# Interface replacements in an antibody Fv against Thoeris ThsB

The starting design is an antibody Fv modelled against a helical patch and neighbouring loops of the bacterial Thoeris protein ThsB, which contains a TIR-like domain. Nothing here is measured: structures and outcomes alike are computed predictions.

Target: MGAHLASLLDDLGGDMAKTRMFISFDYDHDDALKTLLVGQAKNPDSPFELADWSIKEHIDGDWKAKARTRIRAVDVVCVICGGQTDTAAGVSAELEIAKEEGKPHFLLNGYSGKEGKKPKAATAVDKVYEWTWENLKQLVGGAR

Starting design: VH: QITLKESGPTLVKPTQTLTLTCTVSGFSLTSYRVHWIRQPPGKALEWLGVIYYDGITDYNAAFMSRLTITKDNSKNQVVLTMNNMDPVDTATYYCARLNNDISSFDYWGQGTLVTVSS VL: DIQMTQSPSSLSASVGDRVTITCKASQDIMTGLAWYQQKPGKAPKLLIYDTSSRFTGVPDRFSGSGYGTDFTFTISSLQPEDIATYFCQQIVSDTHTFGQGTKLEIK

Computed backbone of the complex, before any changes:
């Protein structure tokens, strides 16, 4: 049996094989939105678990290298789009790193009734998805 | 040691402007945000507003026409200005630090009671 | 604004009793709820954040649970120093709102 099949069976048979997620968010303005996503991961039916999230880019001179290490260790990157995300250099760098590392990623709208801002590293093909439980489950599973 | 301390007048006449200063220590206003919250005697806490470390402000809609929050990062001070005070504005005024990692107010000042009466 | 309604408004219990306080949000806040203790004449102190996580230094007799709109705060064995008013707070809206408080007294 190949290592790939054995690894897949372990994931499915163990602790309810869950996708490991990194949350990229505007640390200064969107902390409450990150906390809500953390809360959704605690739902027993959640197909994902939170492995890590954004660090404050002004706290550590090596923060980009640390962000890359954390993003390499996860299966998917979720970018929360809030009111100032277009000026959040840390979020833009984290999305750029995800693209460079070939990590699956998606952008999640942090607002009801209006659209949050994309980070500067986002392109026209980076859609901002409505934040619903059904969309989140599909996005985590790879639907785009 | 993380501390916050409110200072300013304890008695204000109706129609006057209240100015309160929150002096912080043990953390930087460039890294944390400070909120103003008040508590009328015997009543629930009421959130007034916030100044973010980048200087953006957000105010409770009920007070936004009379409320200004400013800060001076070098003096470790956050200033609340509230115009046109009324006796219903009598309350203990707190400044509090929000901890972004937990989205909760982890450190509060001791509060200052401001009485509005003629 | 998201309204937070606590129940009961006051209660009296004996040392060693299990005490339960509830908080109801007017709309779904998932797990975005904190609990504070406020002793007379003092500022609130954070006890529980994100529904169920104890803040640093908080004794394990304090706990929280819930999801969505219905939340519970529990003191498993009431101690004399627990005389206080307890508040919930939702953290999801830009306009932070607090419950009206539950005054806890010891018989």

Numbering is sequential along each chain, with no antibody scheme applied, and binder residues are marked VH or VL.

VH covers target Tyr27 to Thr35. VH Arg33 forms a salt bridge with target Asp31, CDR-H2 lies against target Asp28 and His29, and CDR-H3 supplies hydrogen bonds. VL follows the helical surface from target Thr35 to Lys42, which pairs with VL Asp50. This design is the first baseline, and each variant is built on and compared with the best design so far.

## 1. VH 33, 56 and 98

The VH replacements are arginine 33 to tyrosine, isoleucine 56 to valine and leucine 98 to phenylalanine. The arginine bonds to target Asp31 and the Asp28 backbone, the isoleucine rests on target Gln84, and the leucine grazes target Asp31.

Next to the baseline, this variant is predicted to bind far worse. No reliable pose emerges. Losing the salt bridge is a plausible cause, though the replacements cannot be separated.

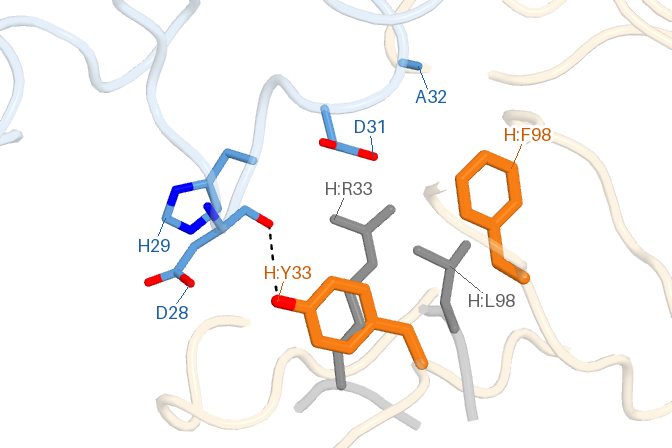
VH arginine 33 to tyrosine and leucine 98 to phenylalanine near target Asp28 and Asp31, with old side chains gray, new ones orange and target residues blue. Only one of the repeated predictions is pictured each time, with dashes for its possible hydrogen bonds; some don't hold up in repeat predictions, and the text doesn't count them.

## 2. VH 56 and 103, VL 53

This variant changes VH isoleucine 56 to leucine, VH serine 103 to isoleucine and VL serine 53 to methionine. VH Ile56 touches target Gln84, VH Ser103 hydrogen-bonds to target Asp31 and Thr35, and VL Ser53 skims target Lys42.

The prediction classifies it as strongly affinity-reducing. Its placement is uncertain, but a branched hydrocarbon at VH 103 lacks serine's hydroxyl and may crowd the helix.

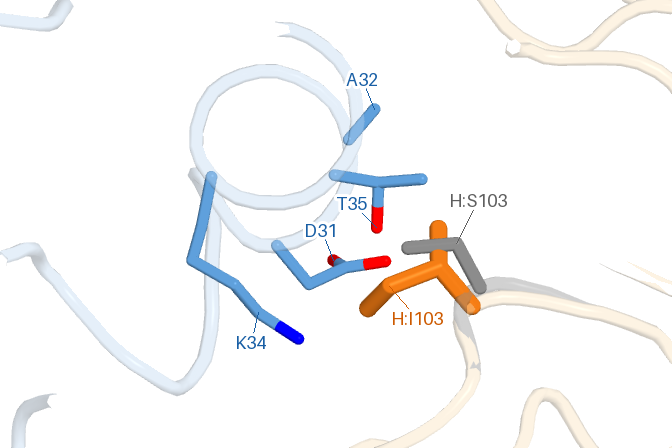
VH serine 103 to isoleucine, overlaid on the baseline pose beside target Asp31 and Thr35.

## 3. VH 52, VL 52

The replacements are VH tyrosine 52 to valine and VL serine 52 to arginine. The tyrosine lies against target Asp28 and His29, while the serine just reaches target Lys42.

The pair merits a look because it severely impairs predicted binding. The model finds no dependable arrangement, possibly because valine is too short to cover the surface beneath the ring.

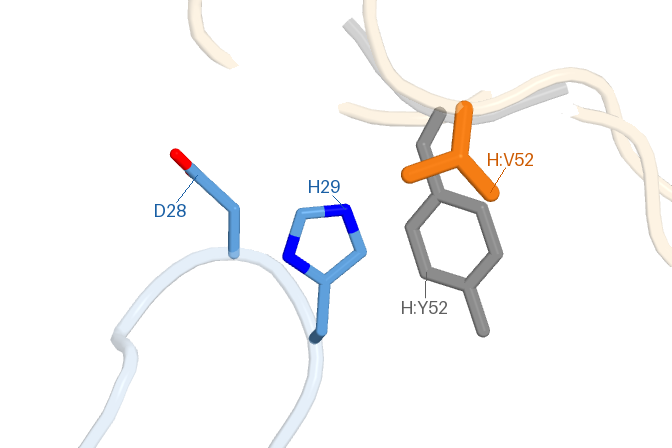
VH tyrosine 52 to valine, overlaid on the baseline pose beside target Asp28 and His29.

## 4. VH 103, VL 52

Here VH serine 103 to aspartate accompanies VL serine 52 to aspartate. The former serine bonds to target Asp31 and Thr35, and the latter brushes target Lys42.

In the modelled complex, the variant binds far less favorably than the baseline. Its contacts cannot be assigned, but a carboxylate beside target Asp31 would probably be repelled.

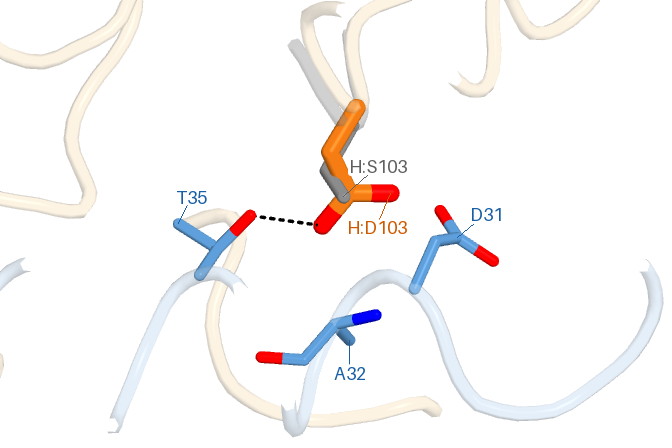
VH serine 103 to aspartate, with target Asp31, Ala32 and Thr35.

## 5. VH 33 and 100, VL 53

This variant combines VH arginine 33 to isoleucine, VH asparagine 100 to serine and VL serine 53 to aspartate. The arginine pairs with target Asp31, the asparagine bonds to the target Tyr27 backbone, and the serine grazes target Lys42.

The computed consequence is that binding worsens sharply. No trustworthy pose results, and removal of the positive charge facing target Asp31 is again a suspect.

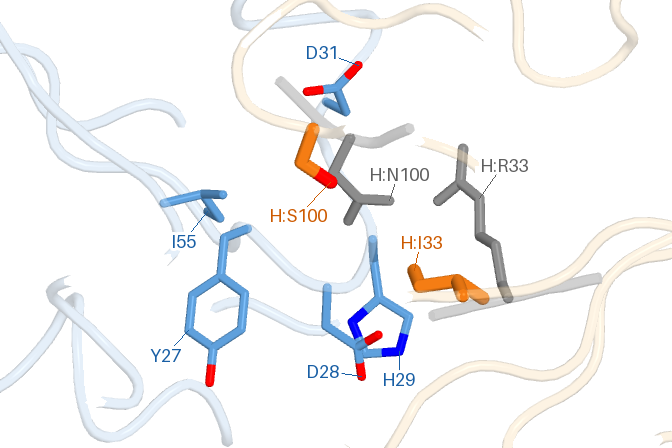
VH asparagine 100 to serine and arginine 33 to isoleucine, with target Tyr27, Asp28 and Asp31.

## 6. VL 91 and 96

The replacements, both in CDR-L3, are VL isoleucine 91 to alanine and VL histidine 96 to arginine. The isoleucine rests on target Thr35, and the histidine has no lasting target contact.

Compared with the baseline, the variant is predicted to bind far better, and both replacements are carried forward. VL Arg96 forms a salt bridge with target Asp31, while VL Ala91 only brushes target Ala32 and Thr35. Elsewhere, framework VL Tyr67 gains a hydrogen bond to the target Gly39 backbone, and VH Ser103 loses those to target Thr35 and the Asp31 backbone. The added charge pairing probably helps, and alanine may make room for it, but neither is tested alone.

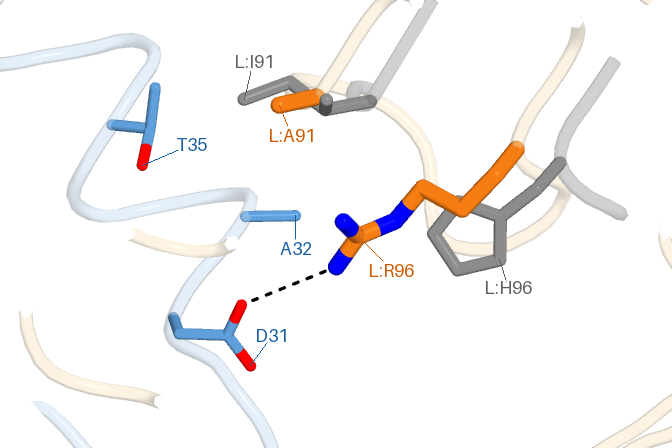
VL isoleucine 91 to alanine and histidine 96 to arginine, with target Asp31, Ala32 and Thr35.

## 7. VH 52, VL 96

This variant changes VH tyrosine 52 to asparagine and VL arginine 96 to threonine. The tyrosine covers target Asp28 and His29, and the arginine pairs with target Asp31.

Its predicted classification is strongly affinity-reducing. The Fv cannot be placed reliably, and the loss of the ring, the charge or both could be responsible.

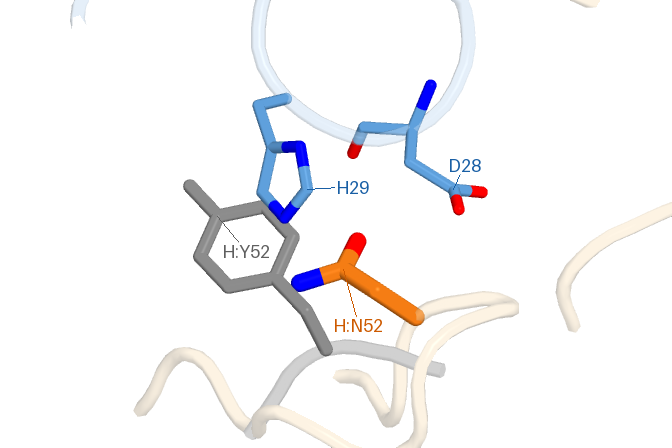
VH tyrosine 52 to asparagine, with target Asp28 and His29.

## 8. VH 52, 100 and 103

The VH replacements are tyrosine 52 to leucine, asparagine 100 to tyrosine and serine 103 to tyrosine. The original tyrosine meets target Asp28 and His29, the asparagine bonds to the target Tyr27 backbone, and the serine bonds to target Asp31.

The combination is of interest because it greatly impairs modelled binding. The pose is unresolved, but large rings may not fit where small polar CDR-H3 residues approach the target closely.

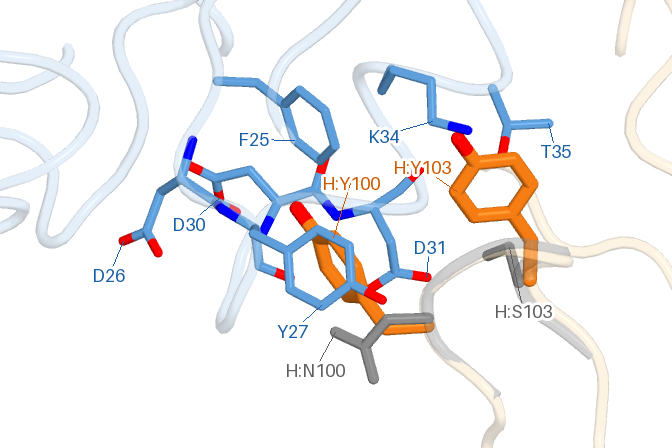
VH asparagine 100 to tyrosine and serine 103 to tyrosine, overlaid on the baseline pose near target Tyr27, Asp31 and Thr35.

## 9. VH 31 and 56

Here VH serine 31 to glutamine joins VH isoleucine 56 to serine. The serine just reaches target Lys56, and the isoleucine rests on target Gln84.

In simulations, the variant binds about as favorably as the baseline, which is retained. VH Gln31 touches target Ile59 and bonds through its backbone to target Lys56, while VH Ser56 hydrogen-bonds to target His29. These positions appear tolerant, although opposing effects could cancel.

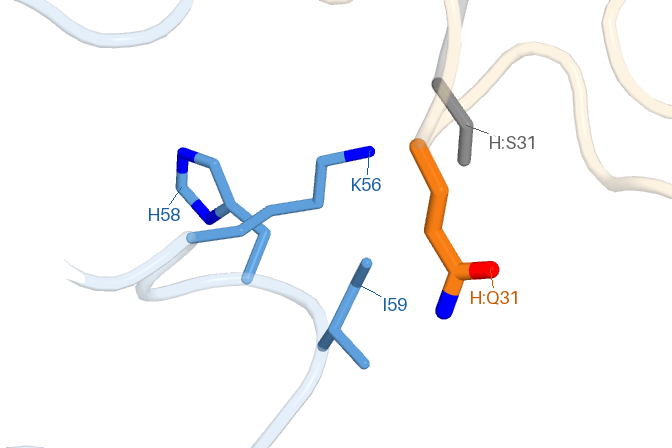
VH serine 31 to glutamine, with target Lys56, His58 and Ile59.

## 10. VH 53 and 98, VL 30

The replacements are VH tyrosine 53 to arginine, VH leucine 98 to phenylalanine and VL methionine 30 to tyrosine. The original tyrosine lies on target Asp28, the leucine grazes target Asp31, and the methionine contacts target Gly39 and Gln40.

The predicted consequence is that binding improves, and this variant becomes the baseline. VH Arg53 forms a salt bridge with target Asp28, despite the like charge of target Lys56 nearby. VH Phe98 presses against target Asp31, and VL Tyr30 spans target Leu36, Gly39 and Gln40, hydrogen-bonding to the last. VH Ser103 regains its bond to target Thr35. Charge pairing and fuller packing may both contribute. VH Phe98 also appears in variant 1, which suggests that the loss there arises from its companions.

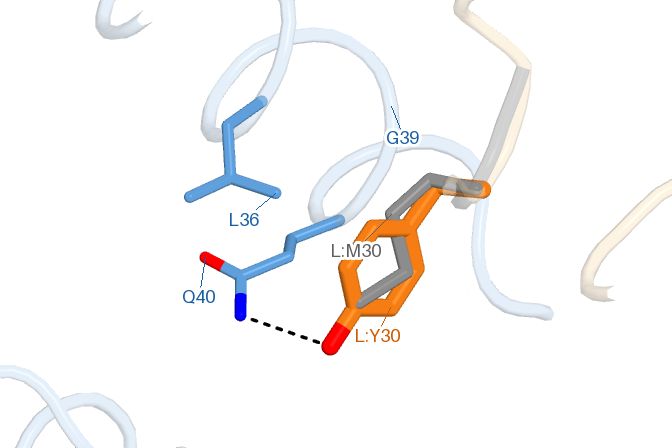
VL methionine 30 to tyrosine, with target Leu36, Gly39 and Gln40.

## 11. VH 53 and 54, VL 96

This variant changes VH arginine 53 to glutamine, VH aspartate 54 to serine and VL arginine 96 to tyrosine. The old residues bond to target Asp28, His29 and Asp31, respectively.

Beside the baseline, it is expected to bind far worse. VH Gln53 hydrogen-bonds to target Asp28, but VH Ser54 and VL Tyr96 hardly reach their partners. Neutral polar groups seem poor substitutes for charges facing this acidic patch.

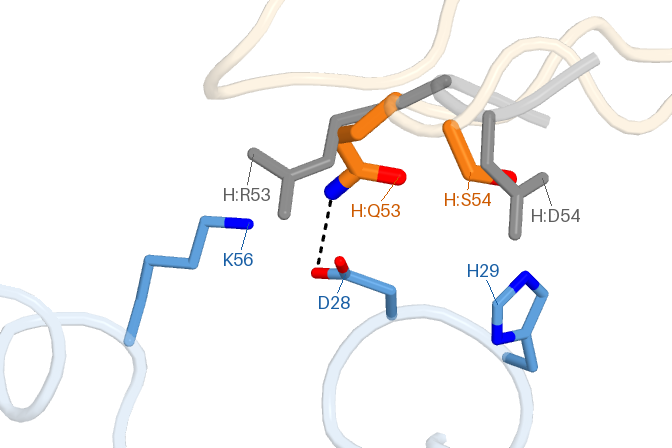
VH arginine 53 to glutamine and aspartate 54 to serine, with target Asp28, His29 and Lys56.

## 12. VH 54 and 98, VL 31

The replacements are VH aspartate 54 to glutamine, VH phenylalanine 98 to lysine and VL threonine 31 to serine. The aspartate bonds to target His29, the phenylalanine abuts target Asp31, and the threonine touches target Gly39 and Lys42.

The model classes the variant as strongly affinity-reducing. Yet VH Lys98 pairs with target Asp31, VH Arg53 with target Glu57, and VL Ser31 hydrogen-bonds to target Lys42. These gains leave the result unexplained. Losing the bond to target His29, or partly burying a lysine, may outweigh them.

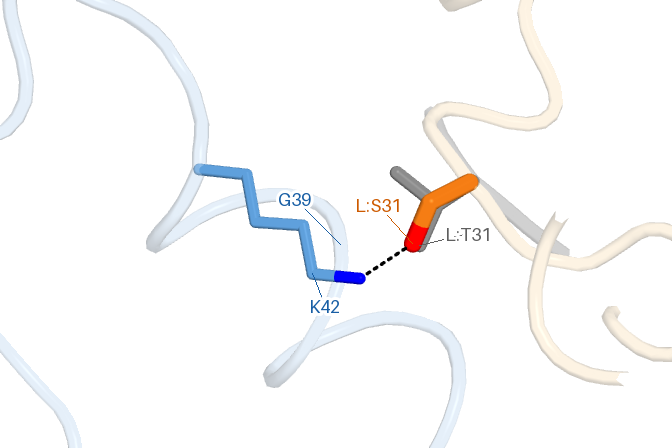
VL threonine 31 to serine, with target Gly39 and Lys42.

## 13. VH 53, 56 and 100

The VH replacements are arginine 53 to histidine, isoleucine 56 to valine and asparagine 100 to threonine. The old residues engage target Asp28, Gln84 and the Tyr27 backbone, respectively.

The set deserves attention because it sharply impairs computed binding. VH His53 touches target Asp28 without a salt bridge, VH Val56 keeps its contact, and VH Thr100 bonds to target Tyr27, though no longer to its backbone. The lost charge or backbone bond may be responsible.

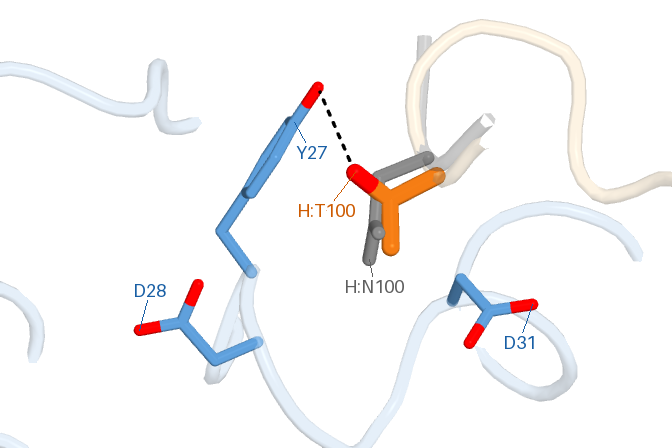
VH asparagine 100 to threonine, with target Tyr27, Asp28 and Asp31.

## 14. VH 33 and 103, VL 91

This variant combines VH arginine 33 to histidine, VH serine 103 to arginine and VL alanine 91 to asparagine. The original arginine holds target Asp28 and Asp31, the serine bonds to target Thr35, and the alanine skims target Ala32 and Thr35.

In simulations, it binds far less favorably than the baseline. No convincing pose emerges, perhaps because a salt bridge is removed while larger side chains crowd the helix.

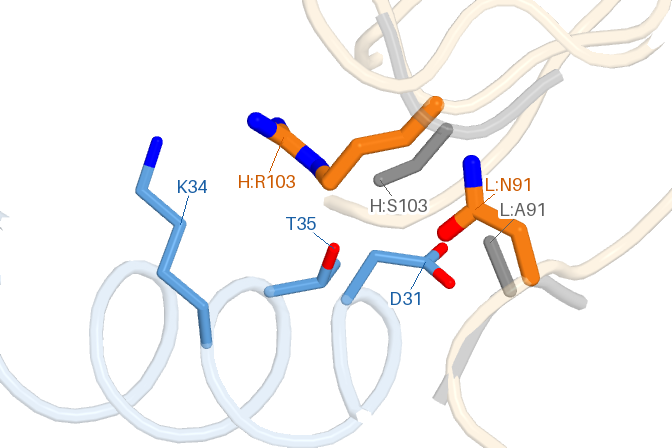
VH serine 103 to arginine and VL alanine 91 to asparagine, with target Asp31, Lys34 and Thr35.

## 15. VH 52 and 54

The replacements are VH tyrosine 52 to histidine and VH aspartate 54 to leucine. The tyrosine covers target Asp28 and His29, and the aspartate hydrogen-bonds to the latter.

The modelled consequence is that binding worsens greatly. VH His52 still touches target His29 and bonds to the target Asp28 backbone, while VH Leu54 merely grazes target Asp28. As in variants 11 and 12, the hydrogen bond to target His29 disappears, implicating VH Asp54 without isolating it.

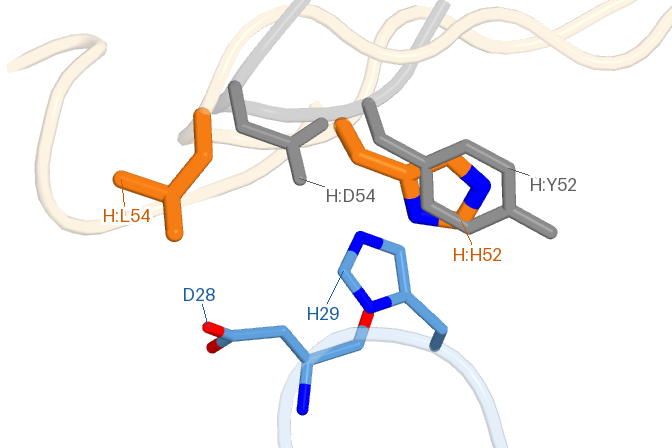
VH tyrosine 52 to histidine and aspartate 54 to leucine, with target Asp28 and His29.

## 16. VH 33 and 100, VL 92

This variant changes VH arginine 33 to lysine, VH asparagine 100 to serine and VL valine 92 to phenylalanine. The arginine engages target Asp28 and Asp31, the asparagine target Tyr27, and the valine target Leu36.

Next to the baseline, it is predicted to bind worse. Each new residue keeps those partners, but packing is lost between VH Ile56 and target Gln84, and between VL Tyr67 and target Asn43. Lysine's charge may explain why the decline is smaller than in other variants altering VH 33.

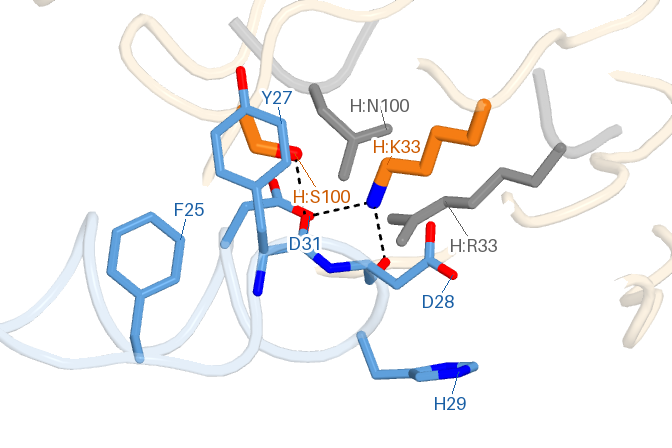
VH asparagine 100 to serine and arginine 33 to lysine, with target Tyr27, Asp28 and Asp31.

## The final design and what the target favors

Variant 10 is the best overall, with a confidently modelled interface and far better predicted binding than the start. It carries VH Arg53 and Phe98, and VL Tyr30, Ala91 and Arg96.

Final design: VH: QITLKESGPTLVKPTQTLTLTCTVSGFSLTSYRVHWIRQPPGKALEWLGVIYRDGITDYNAAFMSRLTITKDNSKNQVVLTMNNMDPVDTATYYCARFNNDISSFDYWGQGTLVTVSS VL: DIQMTQSPSSLSASVGDRVTITCKASQDIYTGLAWYQQKPGKAPKLLIYDTSSRFTGVPDRFSGSGYGTDFTFTISSLQPEDIATYFCQQAVSDTRTFGQGTKLEIK

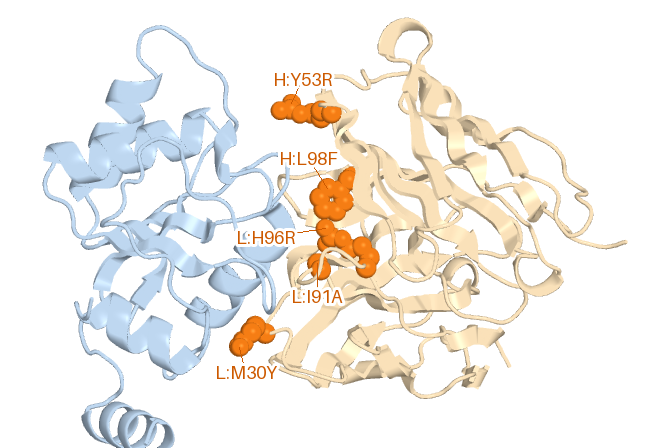
The whole final complex, with the target pale blue, the binder pale orange and side chains that differ from the start as orange spheres.

Because every variant combines replacements, preferences at single positions are inferences. The predictions chiefly favor positive charge at the target's acidic patch: arginines at VH 33 and VL 96 for target Asp31, and at VH 53 for target Asp28. They favor aromatic packing around it, from VH Tyr52 and VH Phe98, with VL Tyr30 along the helix. Short polar residues complete the fit: VH Asp54 for target His29, VH Asn100 for the target Tyr27 backbone, and VH Ser103 for target Thr35. VL 91 appears best kept small, whereas VH 31 and 56 seem more permissive.

The predictions disfavor neutralizing the arginines, shrinking VH Tyr52, giving up VH Asp54, or placing bulk or negative charge at VH 103. Extra positive charge is no general remedy, since the variant with lysine at VH 98 gains salt bridges yet is predicted to bind far worse.